# Nanobody design against ribosomal-protein-alanine N-acetyltransferase

The target is ribosomal-protein-alanine N-acetyltransferase from an Acidiferrobacteraceae bacterium.

Target sequence: MNDQYDLEITRPMAYSDIPQVVEIEQQVTFHPWTQNAFSESIKAGDKCWVIEYDNQVVAYLVQSIYTEESHILNLAVKSTRQGQGLGRGLVKKACADARKGGVMKILLEVCPNNLIARQLYESEGFLVFGRRNSYYRSGGRAEDALVMERVLEPASVMTQ

Starting nanobody, numbered sequentially along the chain: QVQLQESGGGLVQPGGSLRLSCAASGFTVFSKAMGWFRQAPGKEREFVAASNRGSGGGNYADSVKGRFTISTDNAKNTVYLQMNSLNSGDTAVYYCAAGKYPRPYNFEPEDFAYWGQGTQVTVSS

Modelled complex:
């Protein structure tokens, strides 16, 4: 494949990115976050990343990190850029950030029928951990979520 | 440090409405899973509702779906429970709770680290 480093930048999400993020969110997510939710995530100190390609936002991730675990709260890739490893790159970034934070595990929720996302997470070491009944709510309908977990190996520790 | 204070409980007739408030301090309500539990005399504490971060929805126990609505006001750092169409089965002490994590796994009391003192709701004819 071609070298994408010249055109692709992974960086912290800025407030100015939120309009483009919300545009993608509404197109690719069954239960889209609001603009305010992204703004509040940045304000709260969540790890919010975008992938910028040719000066456009093409993917993003939001992760909250706590003492013992972290949660990937949102991950999406613009529809025209799916299948190109962008989502995997963000998941790897989230795992690295969590590992640097010293947490033991990462959790996320995914729609059971989202087989592409489930396969991505499984390939990155996540396993189905449980199920939340009626987790997603839209238009008076409720859908279950699978809870997936990855147990993290500790950051490299030099034996002294 | 972290404190949760419920208010808005009281006596209400069947079919009536009541709005509970939970003021939080020591953290922002957006940063944690916020929920409501209740406990009737002689029963175990049971899940009522929890907020969903991001999309603005909530998760509800089957017994309250369609009648109760959880919401948040981030500017006031406060969580609300709007309770409509109340019946005698809703009589309980209602507790505000904040999760250990942004999204509690099973909505069990053990998934919540911080608790208010409770506010009594009584539904009687």

All structures and effects on binding described here are computed rather than measured.

## CDR2 and the middle of CDR3

The first mutant, R53Q, is predicted to bind far more weakly than the starting design. R53, in the binder's CDR2, forms a salt bridge with target D46, hydrogen-bonds to target S41 and S64, and lies against target L73. Glutamine is shorter and uncharged, so it probably cannot sustain this network, and the model finds no reliable placement for the mutant.

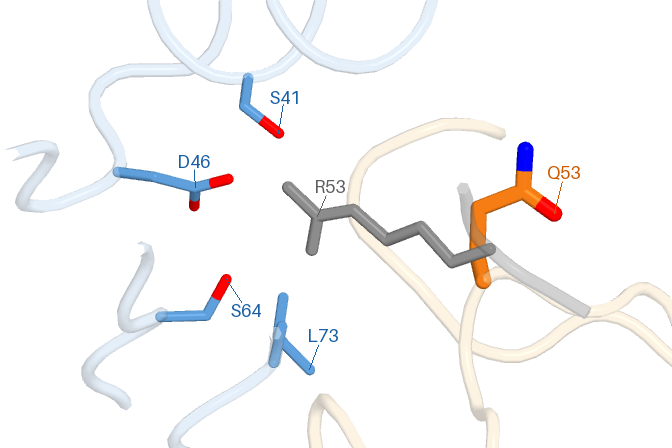
R53Q laid onto the earlier pose, with the old side chain gray, the new one orange and target S41, D46, S64 and L73 blue. Only one of the repeated predictions is pictured each time, with dashes for its possible hydrogen bonds; some don't hold up in repeat predictions, and the text doesn't count them.

N52T/R103I is predicted to be neutral, so the starting design remains the parent, meaning the best design so far. In CDR3, R103 forms a salt bridge with target E109, whereas isoleucine packs against target H71, L73, L108 and E109 and bonds to H71 through its backbone. T52 in CDR2 keeps a link to target Y135. Hydrogen bonds to target T34, Y66 and S134 disappear elsewhere, so gains and losses may cancel.

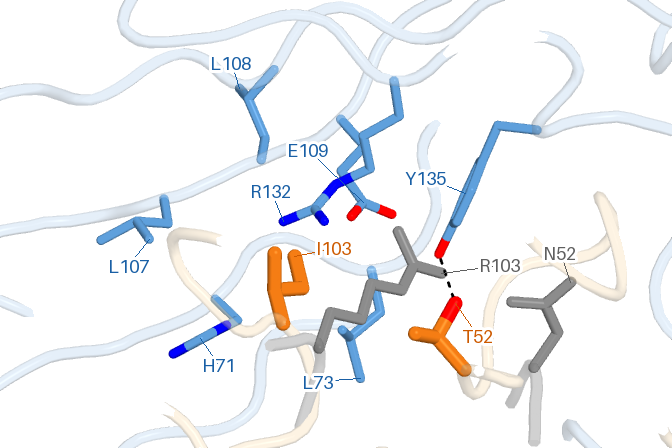
N52T/R103I with target H71, L73, L108, E109, R132 and Y135.

R53L is predicted to impair binding severely, and the mutant cannot be placed with confidence. Leucine could in principle cover target L73, but it offers nothing to the target's aspartate and serines. Together with the glutamine result, this suggests that the site needs arginine's reach and charge.

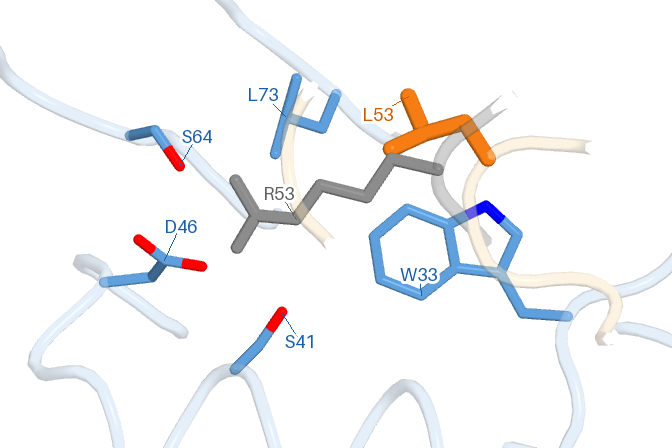
R53L with target W33, S41, D46, S64 and L73.

P104V is predicted to strengthen binding and is carried forward. This CDR3 proline bonds through its backbone to target R132, while valine has no lasting contact of its own. The neighboring binder residue Y105, however, gains a hydrogen bond to target H71 and packing against H71 and E109. Removing the rigid proline may let the loop seat that tyrosine differently, at the cost of some CDR2 hydrogen bonds.

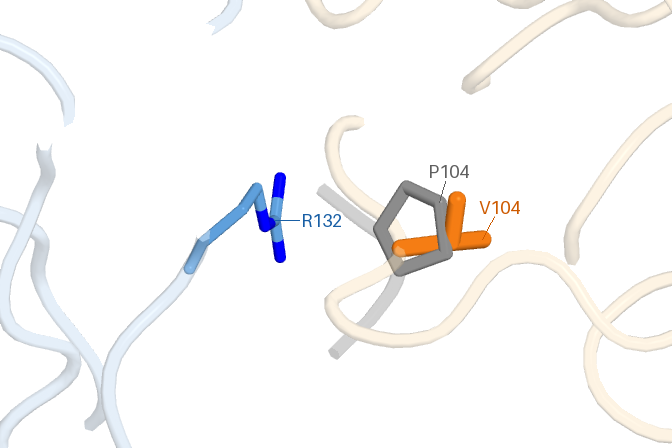
P104V beside target R132.

With Y101I, the nanobody is far less likely to bind, by the model. Y101 in CDR3 rests against target Y66, E69 and H71, and no dependable pose emerges with isoleucine. A short, branched side chain presumably cannot replace the broad face of the ring.

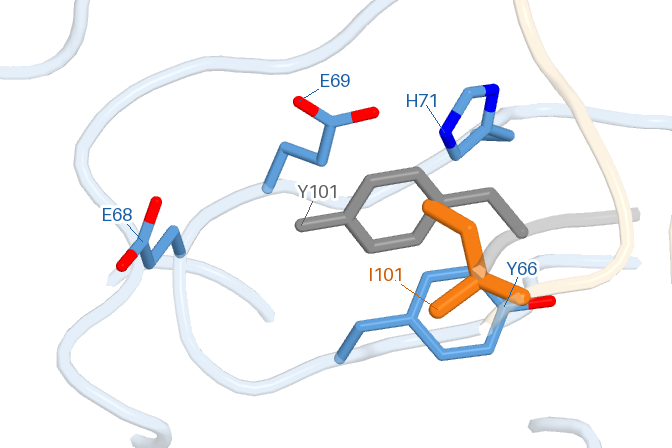
Y101I with target Y66, E68, E69 and H71.

S31N/N52I/S55I is predicted to weaken binding. Position 31 in CDR1 keeps its backbone hydrogen bond to target Y66. In CDR2, N52 and S55 only graze the target, and neither isoleucine finds a stable partner. Exposed hydrophobic side chains may outweigh the salt bridge that binder R103 regains with target E109, though no substitution is tested alone.

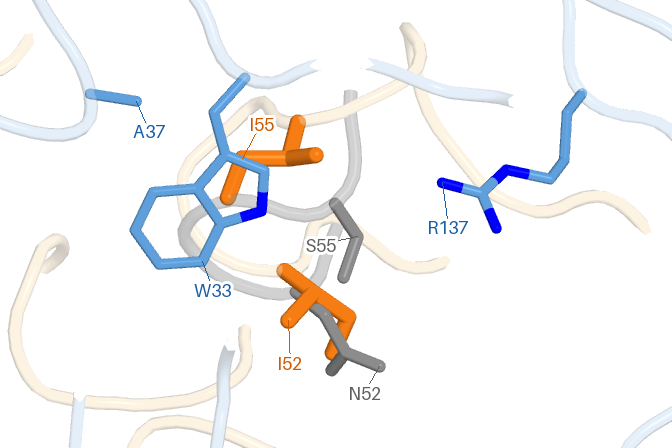
N52I and S55I with target W33, A37 and R137, the old binder laid onto the new pose.

N52Q/G58A/V104P is predicted to be strongly deleterious. Binder Q52 and A58 merely brush target Y135 and R137, respectively. The restored proline recovers its backbone bond to target R132, while binder Y105 loses its hold on target H71 and E109. This mirrors P104V and points to the proline, although the CDR2 substitutions may contribute.

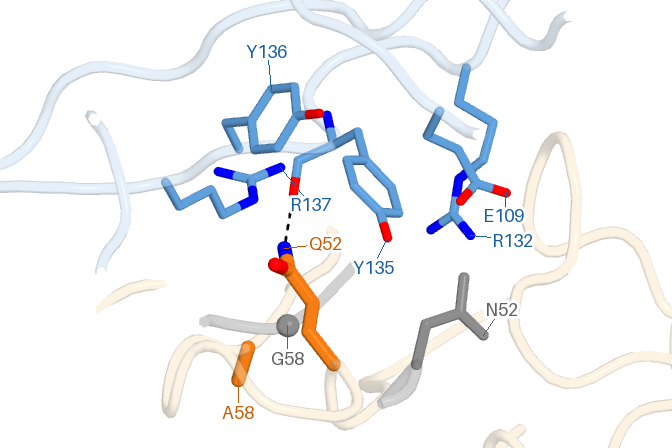
N52Q and G58A with target E109, R132, Y135, Y136 and R137.

The G54D mutant is predicted to bind more weakly. Glycine and aspartate both make only glancing contact with target W33, so the contacts do not explain the result. This part of CDR2 may depend on glycine's small size or backbone freedom.

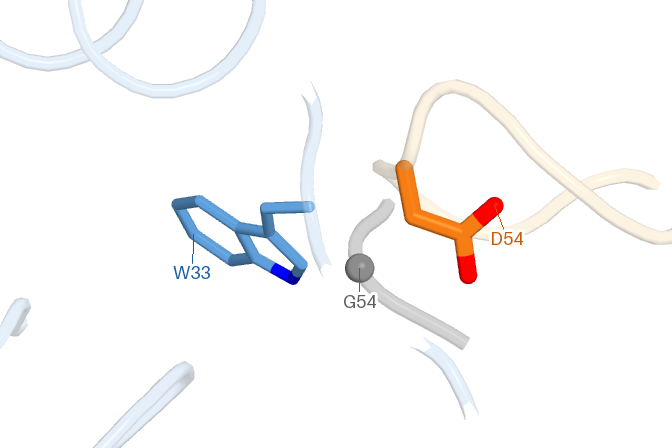
G54D beside target W33.

## CDR3 and the target's strands

V104L/Y105G/F107L is predicted to weaken binding greatly. In the parent, Y105 hydrogen-bonds to target H71 and lies across target L107, E109 and V147, while F107 leans on target R132. The mutant has no trustworthy pose. Losing both aromatic rings is a plausible cause, but their effects cannot be separated from that of V104L.

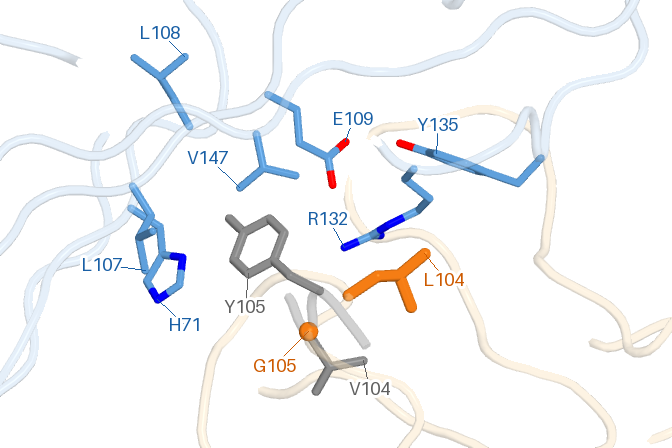
V104L and Y105G laid onto the earlier pose, with target H71, L107, E109, R132 and V147.

F107Y is predicted to be beneficial and joins P104V in the parent. The ring stays against target R132 and now also reaches target Y135, and the added hydroxyl may suit these partly polar neighbors. Elsewhere, binder R53 gains hydrogen bonds to target W33 and S41, so some of the benefit may be indirect.

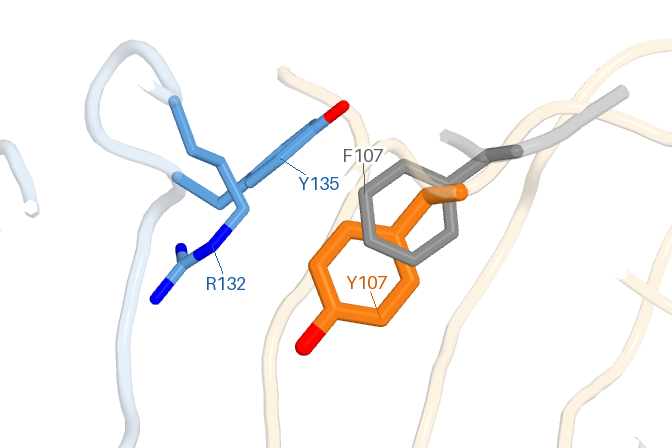
F107Y with target R132 and Y135.

Y105L makes the nanobody much less likely to bind, by the model. Leucine touches target F129 and V147 and bonds through its backbone to target R132, but it gives up the tyrosine's contacts with target H71, L107 and E109. The pose shifts, separating binder F47 from target Y135 and binder R53 from target W33. The tyrosine appears to help orient the whole nanobody.

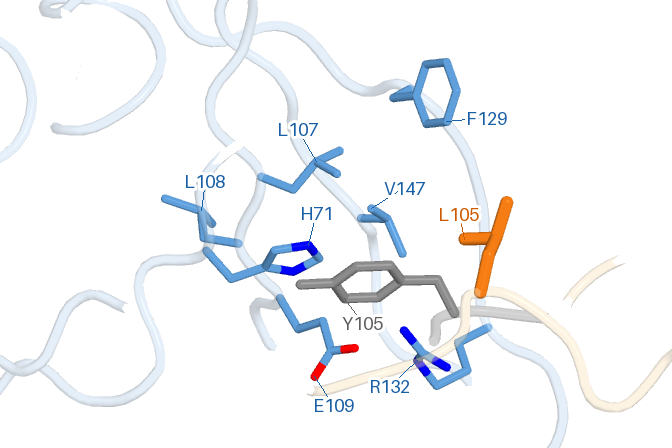
Y105L with target H71, L107, E109, F129, R132 and V147.

On the current parent, N52T/R103I is predicted to improve binding, and both substitutions are kept. Binder T52, like the asparagine, only skims target R137. I103 trades arginine's hydrogen bond to target L73 for a backbone bond to target H71, and its packing extends beyond L73 and E109 to target H71, L107, L108 and V147. This largely hydrophobic patch plausibly suits isoleucine. Binder Y105 leaves target H71 and now bonds to target E149. Since the same pair is neutral in the starting design, its predicted benefit seems to depend on P104V, F107Y or both.

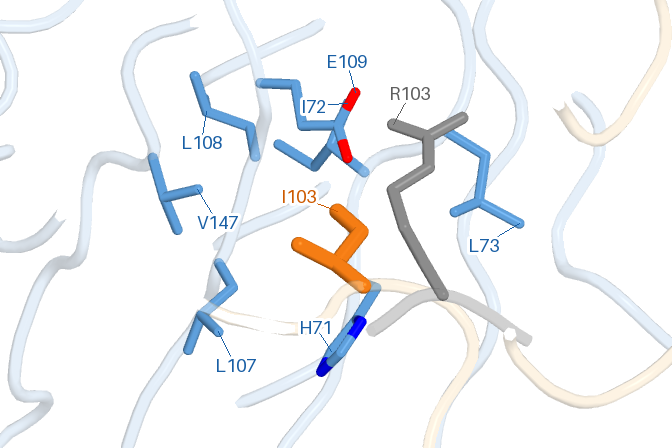
R103I with target H71, L73, L107, L108, E109 and V147.

The reversion I103R is predicted to be deleterious. Arginine recovers its bond to the backbone of target L73 but covers only L73 and E109, and binder Y105 loses its bond to target E149. Because T52 stays in place, this comparison shows that the model prefers isoleucine at 103 in its own right.

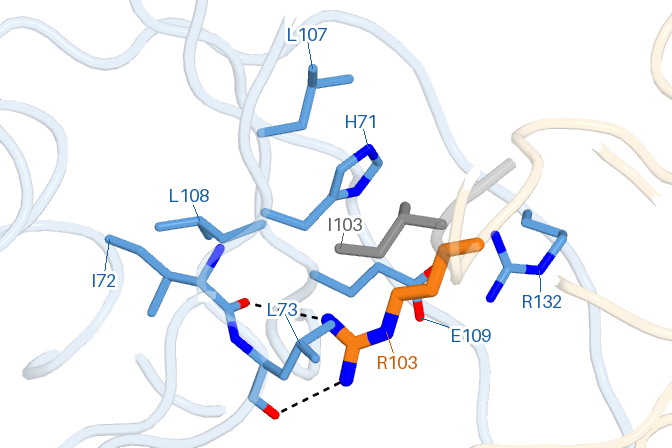
I103R with target H71, L73, L107, L108, E109 and R132.

For Y105T, binding is predicted to be far weaker. The parent's tyrosine spans target L107, F129 and V147 and hydrogen-bonds to target E149. Threonine retains only F129, and binder I103 also loses touch with V147. A hydroxyl on so short a side chain seems a poor substitute for one on a ring.

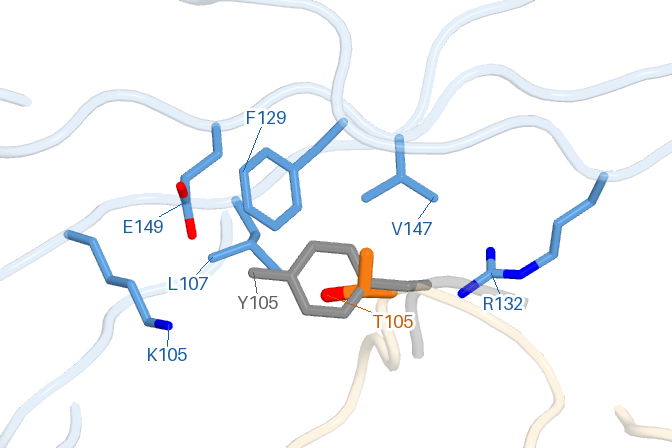
Y105T with target K105, L107, F129, V147 and E149.

## Across the CDR2 and CDR3 surfaces

G54H/Y105L is predicted to impair binding sharply. Glycine's backbone bond to target T34 gives way to histidine packing against target H31 and W33, with a bond to the H31 backbone. Next door, binder R53 loses target S64 and L73, while L105 lacks the tyrosine's contacts with target L107 and E149. Given its earlier result, Y105L could account for the decline, leaving the histidine's share unclear.

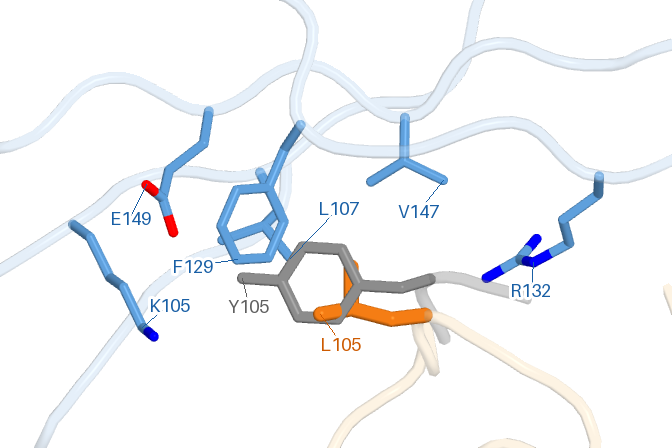
Y105L with target K105, L107, F129, R132, V147 and E149.

The A33L/N59Y/P102L mutant is predicted to bind more tightly and becomes the parent. In CDR2, Y59 lies against target Y135 and R137, which asparagine hardly reaches, and binder S55 and G56 gain hydrogen bonds to R137. In CDR3, L102 keeps proline's contact with target L73 but not Y66 or H71, and binder K100 gains a salt bridge to target E68. L33 in CDR1, like the alanine, has no persistent target contact. The new ring is an appealing explanation, but the credit belongs to the set.

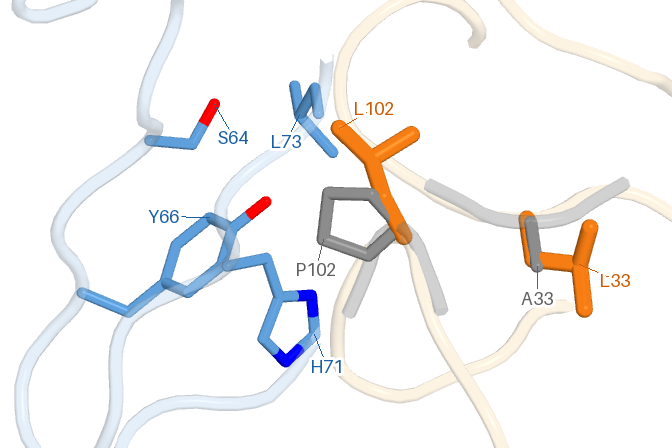
A33L and P102L with target S64, Y66, H71 and L73.

G54I/I103L is predicted to weaken binding substantially. Binder I54 exchanges the backbone bond to target T34 for packing against target W33 and L73, while its neighbor S55 loses target H31 and R137. L103 keeps most of isoleucine's contacts but no longer reaches target L73. Either crowding in CDR2 or the altered branching at 103 could be responsible.

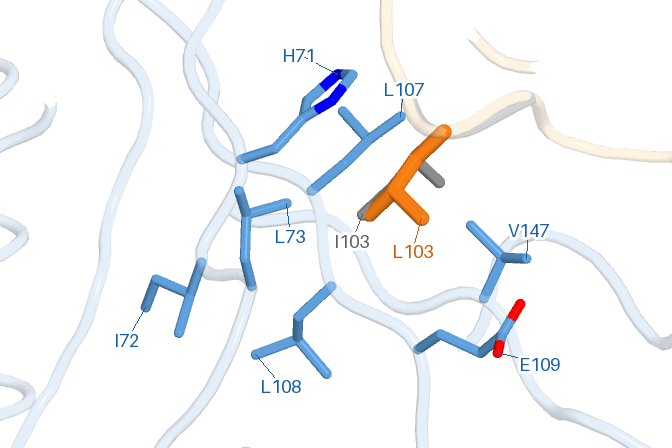
I103L with target H71, L73, L107, L108, E109 and V147.

## The whole interface

The best design is A33L/N52T/N59Y/P102L/R103I/P104V/F107Y. It is predicted to bind far more tightly than the starting nanobody, with a confidently modelled interface.

Final sequence: QVQLQESGGGLVQPGGSLRLSCAASGFTVFSKLMGWFRQAPGKEREFVAASTRGSGGGYYADSVKGRFTISTDNAKNTVYLQMNSLNSGDTAVYYCAAGKYLIVYNYEPEDFAYWGQGTQVTVSS

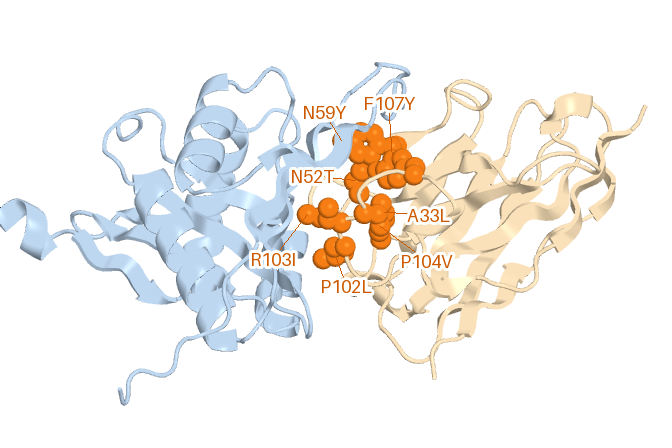
The final complex, with the target pale blue, the binder pale orange and side chains that differ from the start as orange spheres.

The predictions favor a binder built around R53, Y101 and Y105. Arginine at 53 supplies a long, positive side chain for target D46 and the nearby serines. Tyrosine at 101 covers target Y66, E69 and H71, and tyrosine at 105 spans target L107, F129 and V147 while hydrogen-bonding to target K105 and E149.

Around these, the model prefers valine to proline at 104, tyrosine at 107 against target R132 and Y135, and, in that setting, isoleucine at 103 on the target's hydrophobic strand residues. Tyrosine at 59 extends the interface over target Y135 and R137, although it is supported only together with A33L and P102L.

The predictions argue against shorter, uncharged residues at 53 and against removing the ring at 101 or 105. They also favor keeping glycine at 54, where only aspartate is tested alone, and give no support to adding isoleucines at the lightly contacting CDR2 positions 52 and 55.